# Side-chain changes in a minibinder against a YlbF family regulator

The target is a YlbF family regulator from Bacillota, or possibly one domain of it. Its site is an extended helical surface that mixes aromatic and aliphatic side chains with polar ones.

Target sequence: MTQQTNLPSFEKLKEKLATDPIMERYRQLTQKVHQNEKLLALYDEYIKKQKELIKFEHYGKLNAKLQKEAEMKALEDELYDNPLFNEYIQTQIELNELFSTMTHIIQYKVNKHLSE

Starting 93-residue minibinder: QPFKFASPKEREKAAKAAKNAVVKMQKLKEKFDKSKDKKEQKKLLKQFIKTFKSYNKAQKKNYGSIEGGKIPEKQAEDLSNFFGVALEMEKKL

Backbone model:
Amino acid sequence: MTQQTNLPSFEKLKEKLATDPIMERYRQLTQKVHQNEKLLALYDEYIKKQKELIKFEHYGKLNAKLQKEAEMKALEDELYDNPLFNEYIQTQIELNELFSTMTHIIQYKVNKHLSE
Amino acid sequence: QPFKFASPKEREKAAKAAKNAVVKMQKLKEKFDKSKDKKEQKKLLKQFIKTFKSYNKAQKKNYGSIEGGKIPEKQAEDLSNFFGVALEMEKKL
């Protein structure tokens, strides 16, 4: 009884990653996100508040920090209520799972070859 | 469960770590190609794989960033390239 890994050749794997349906969906969502002015404005506001929070932390302004954290939480909730942004994030999570699986496969193959 | 945004400092640190991991993997491949000692080559391949895992961990922290909207696509490109490199190194052992 033979045990074999059925890993595709490098060229076939590279092609499969580039054309994976999750990658295609991510490209489409990225385009839609960058065309959504309301979502971009909301994200820009969130980033501005993050920068302000860092300054309040640096200068030890505790009350201003707490207020900014509350404002950022409200913006996070509004961002996640946006269906486009939500799907964008979920697709990123799915891509990370795919990448983790690929990394695990190569580690297994290398460790088996090297008798680890 | 809701995705949690990494802080700007965490994202900056992760971006630097990802860049450093790419550079380290390239250097490990170069050392592997110059080496004539199979024991050294085995160690270099193990380090290559560890660095590859560190790259993936660093890139995960950039999720939810619109400015980094191509990070998953860039990660897929890097994964396919480095996966091929790892297979070539393993074949030579």

All structures and binding effects described here are computed predictions, not experimental measurements. Each step modifies the current lead, the best design so far, and is compared with it.

## Step 1: N56L, G64M and N81V

Binder N56 hydrogen-bonds to target T103, the G64 backbone bonds to target Q92, and N81 grazes target F10. Together the changes have a neutral predicted effect and are dropped. In a shifted pose, L56 meets target N96, F99 and S100, M64 meets target Y43, F85 and I89, and V81 has no steady partner. Losses elsewhere, including binder Y63's bond to target N96, may offset this packing.

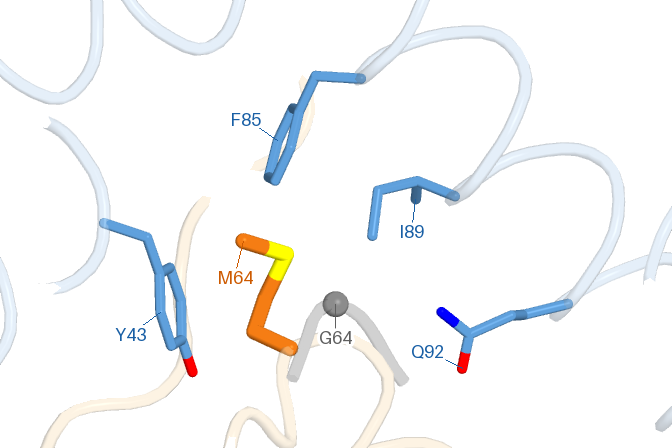
G64M beside target Y43, F85, I89 and Q92, with the old side chain gray, the new one orange and target residues blue. The close-ups each come from a single predicted structure, whose polar contacts are dashed; a bond that most other predictions lack is treated as absent in the text.

## Step 2: A86Y

A86, in binder helix 3, rests against target I106. The modelled interaction is about as strong with tyrosine, so alanine stays. The ring also reaches target V110, but binder A76 loses target M23, possibly cancelling any benefit.

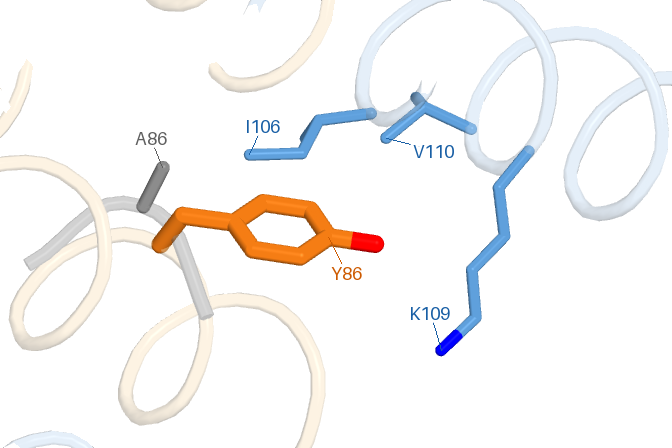
A86Y with target I106, K109 and V110.

## Step 3: K4R, K60A and A76I

Binder K4 brushes target Y80, K60 contacts target N96, and A76 lies against target M23 and F99. Predicted binding is essentially unchanged, and none is kept. I76 adds target L17, while R4 has no stable contact and A60 hardly reaches target N96. Gains and losses may balance.

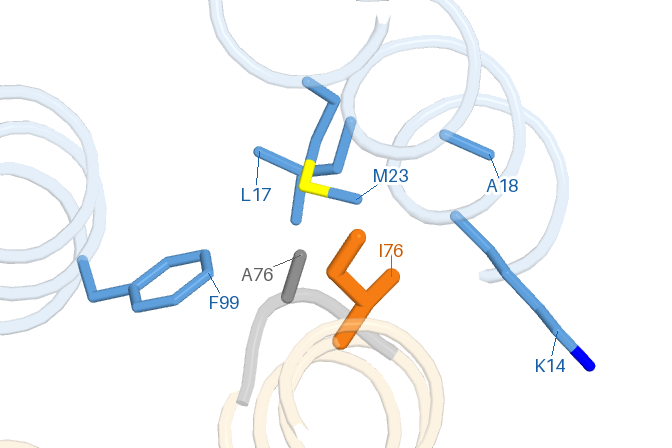
A76I among target K14, L17, A18, M23 and F99.

## Step 4: I66E

Binder loop residue I66 nestles among target V33, L40, Y43 and F85, its backbone bonding to Y43. The predicted effect is neutral, and isoleucine remains. Glutamate leaves this hydrophobic patch and only skims target I47. The pose shifts, and new contacts, including a bond from binder R11 to target Y46, may compensate.

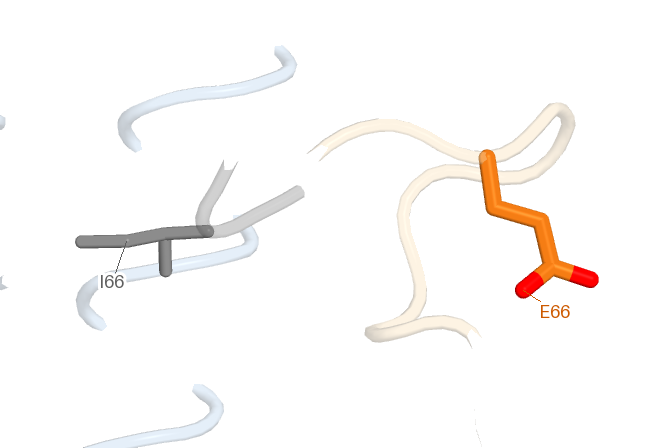
I66E, with the old binder laid onto the new pose and no target residue close enough to draw.

## Step 5: F5M

F5, in the binder's N-terminal loop, touches target Y43, Y46, E76, L79, Y80 and F85. The modelled interaction gets much stronger, and this variant becomes the current lead. M5 packs against target Y43 and Y46, and its backbone bonds to target Y80 in place of binder F3's. A flexible side chain may fit between these aromatics more easily than a rigid ring, despite touching less.

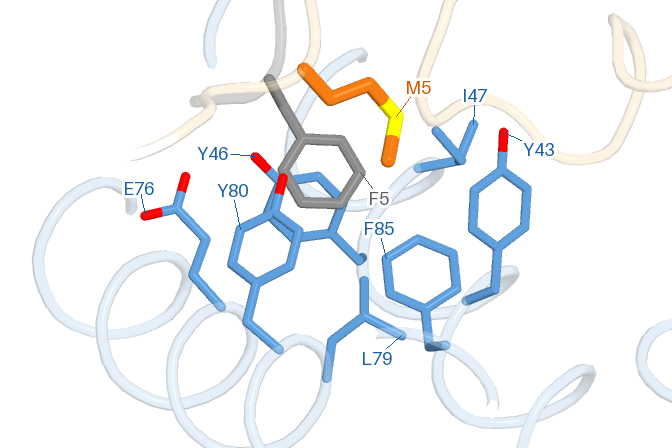
F5M amid target Y43, Y46, Y80 and F85.

## Step 6: K4F

The adjacent binder residue, K4, makes only glancing contact with target E76 and Y80. The predicted effect is strongly negative, so lysine stays. Phenylalanine is equally peripheral, and the contacts do not explain so large a loss. Removing a positive charge near target E76 and exposing a hydrophobic ring could both contribute.

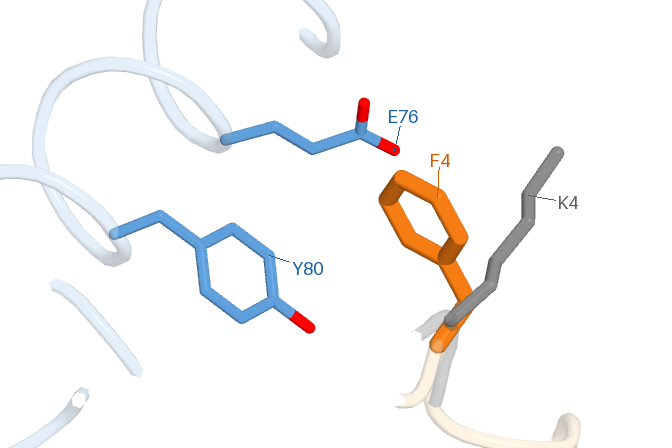
K4F near target E76 and Y80.

## Step 7: L87Y

In the current lead, L87 of binder helix 3 contacts target L7. Tyrosine makes no appreciable difference to predicted binding and is set aside. It leans on target F10 instead, apparently exchanging one hydrophobic contact for a comparable one.

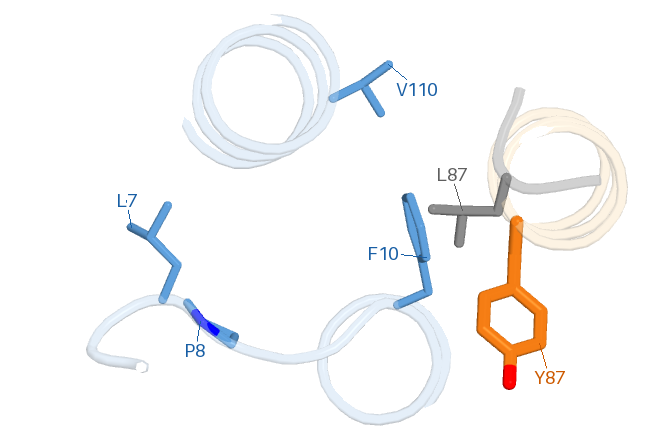
L87Y with target L7, P8, F10 and V110.

## Step 8: P8I, Y63I and S80A

In the binder, P8 of helix 1 touches target Q50 and K51, loop residue Y63 touches target Q92 and N96, and S80 of helix 3 touches target K14. The modelled interaction gets stronger, and all three changes carry forward.

Those contacts persist. I8 adds target I47 and a backbone hydrogen bond to target Q50, I63 adds target I93, and A80 adds target L13. Each pairs an aliphatic side chain with an aliphatic partner, a plausible source of the gain, although no change can be credited individually.

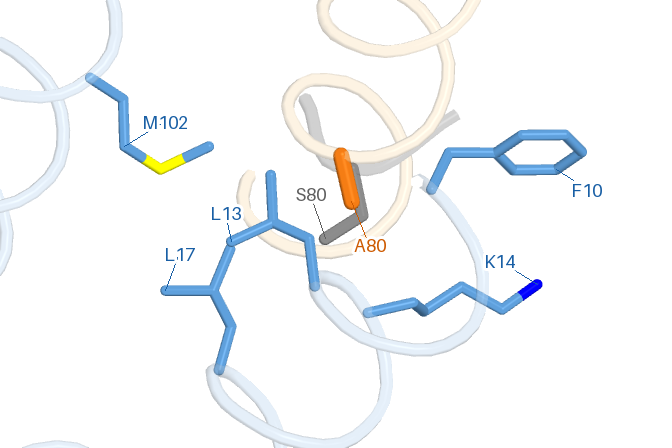
S80A among target F10, L13, K14, L17 and M102.

## Step 9: S7T

Binder loop residue S7 lies at the edge of contact with target Q50. Predicted binding holds level, and serine is retained. Threonine is just as marginal, suggesting that its extra methyl finds little to cover.

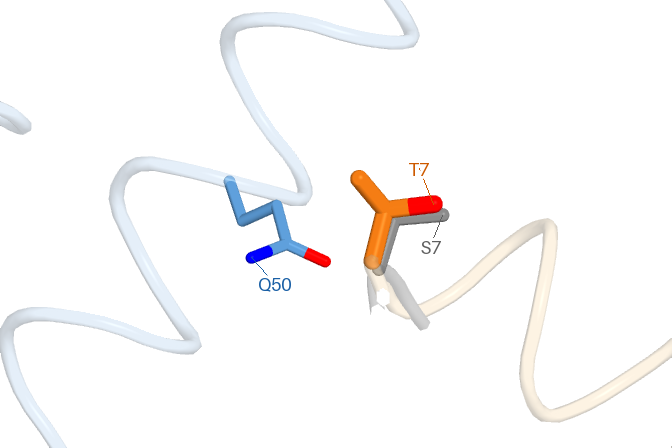
S7T near target Q50.

## Step 10: I8F, G69A and E73A

Binder I8 contacts target I47, Q50 and K51. In binder helix 3, the G69 backbone bonds to target Y26, while E73 touches target M23 and forms a salt bridge with target R27. The modelled interaction gets weaker, and the set is discarded. F8 loses target I47 and A73 loses the salt bridge, whereas A69 keeps its backbone bond. Either loss could matter, but the three changes cannot be separated.

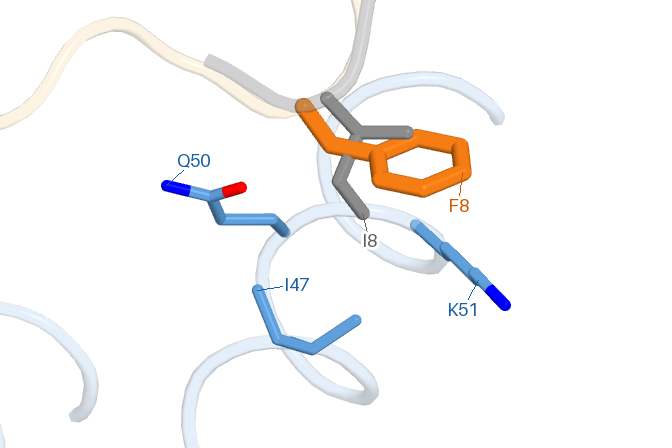
I8F beside target I47, Q50 and K51.

## Step 11: K53S

K53, in binder helix 2, lies along target T103 and Q107. The predicted effect is neutral, so lysine stays. Serine scarcely reaches either partner, and binder N56 loses its bonds to target F99 and T103. A new salt bridge between binder E90 and target K109 may compensate.

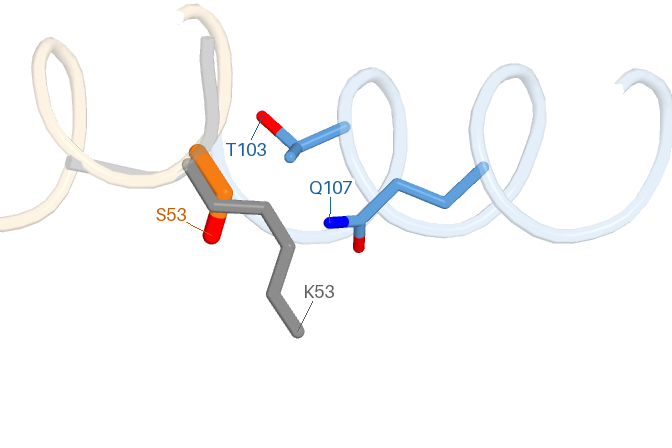
K53S with target T103 and Q107.

## Step 12: E88I

E88 of binder helix 3 has no consistent target partner. The modelled interaction stays about the same, and the change is not adopted. Isoleucine reaches target F10, but this contact may be too peripheral to help.

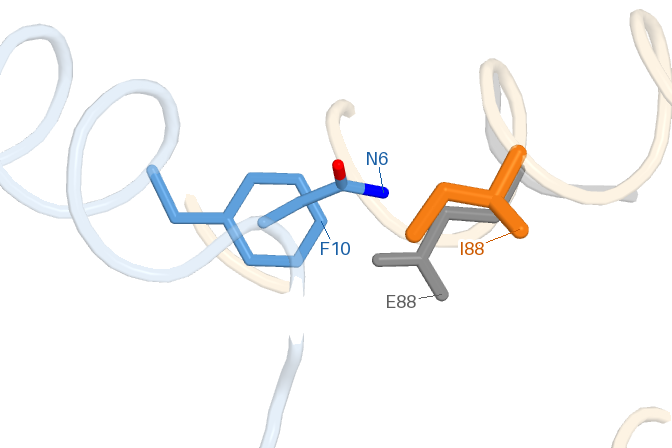
E88I near target N6 and F10.

## Step 13: K42I

Binder K42, in helix 2, leans against target L114. Predicted binding is similar with isoleucine, and the current lead stands. The contact survives, suggesting that lysine's hydrocarbon stem already supplies adequate packing.

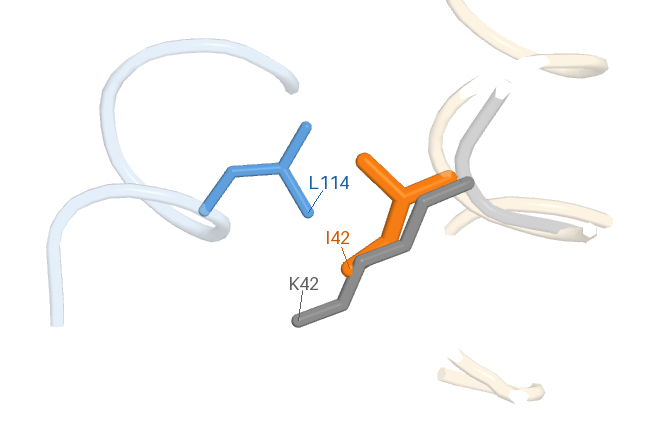
K42I beside target L114.

## Step 14: K46E

One turn along, binder K46 also touches target L114. Reversing its charge has a neutral predicted effect and is not carried forward. Glutamate keeps the contact, as might be expected with an uncharged partner.

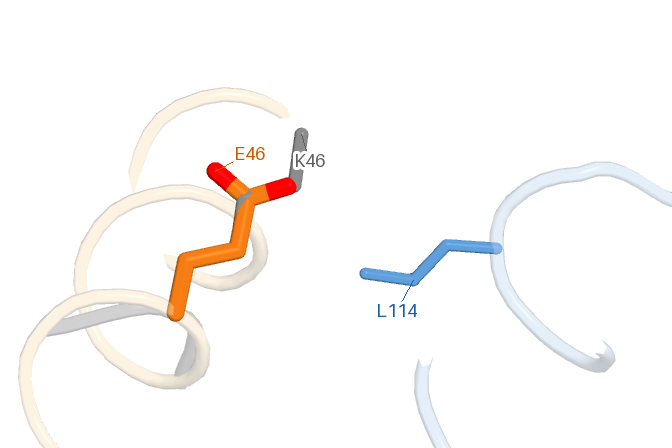
K46E beside target L114.

## Step 15: E90A

E90, late in binder helix 3, contacts target V110 and hydrogen-bonds to target H113. The modelled interaction holds steady, and glutamate remains. Alanine still touches H113 but cannot make the bond. New packing between binder L93 and target L114 may make up the difference.

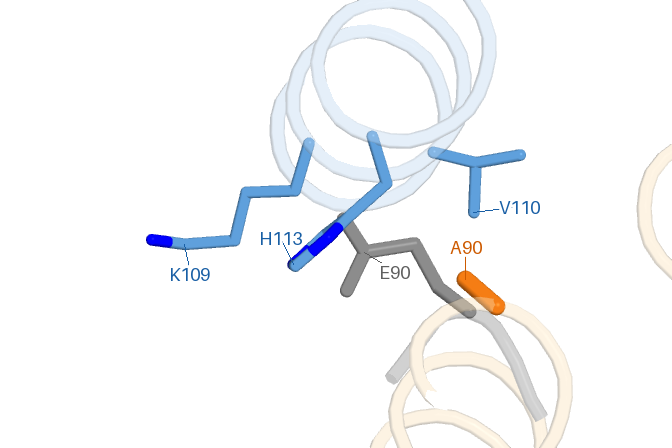
E90A with target K109, V110 and H113.

## Step 16: F52I

F52, in binder helix 2, sits against target T103 and I106. The predicted effect is positive, and the change is kept. I52 touches only T103, which binder F83 now also reaches. The smaller side chain may let its neighbors settle more comfortably, though the contacts alone do not establish this.

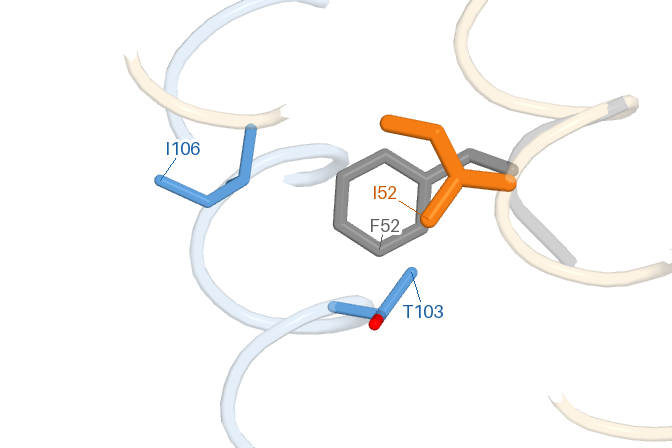
F52I beside target T103 and I106.

## The resulting design and what the predictions favor

The best design overall combines F5M, P8I, F52I, Y63I and S80A. Its modelled interaction is far stronger than that of the start, and its interface is predicted with confidence.

Final sequence: QPFKMASIKEREKAAKAAKNAVVKMQKLKEKFDKSKDKKEQKKLLKQFIKTIKSYNKAQKKNIGSIEGGKIPEKQAEDLANFFGVALEMEKKL

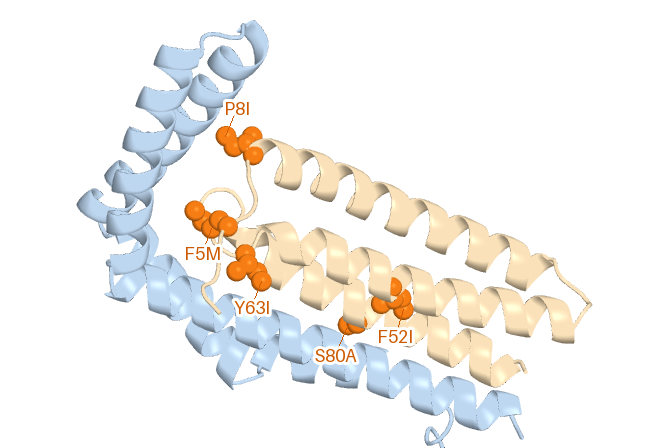
The whole final complex, with the target pale blue, the binder pale orange and side chains that differ from the start as orange spheres.

The predictions favor well-fitted, nonaromatic hydrophobic side chains at several binder positions. The clearest cases are methionine at 5, against target Y46 and F85, and isoleucine at 52, against target T103. Isoleucines at 8 and 63 and alanine at 80 are favored as a group, facing target I47, I93 and L13, respectively.

The modelled interface also rests on binder F83 against target L13, M102 and I106, which was never varied, and on binder I66 in its hydrophobic patch, although a shifted pose tolerates glutamate there. An acidic residue at binder position 73, opposite target R27, seems worth keeping, but its removal was tested only alongside other changes.

The predictions argue against phenylalanine at binder positions 4, 5 and 52, and against combining I8F, G69A and E73A. They show no benefit from tyrosine at 86 or 87, or from isoleucine at 42 or 88. On this target, they appear to reward fit more than added bulk or hydrophobicity.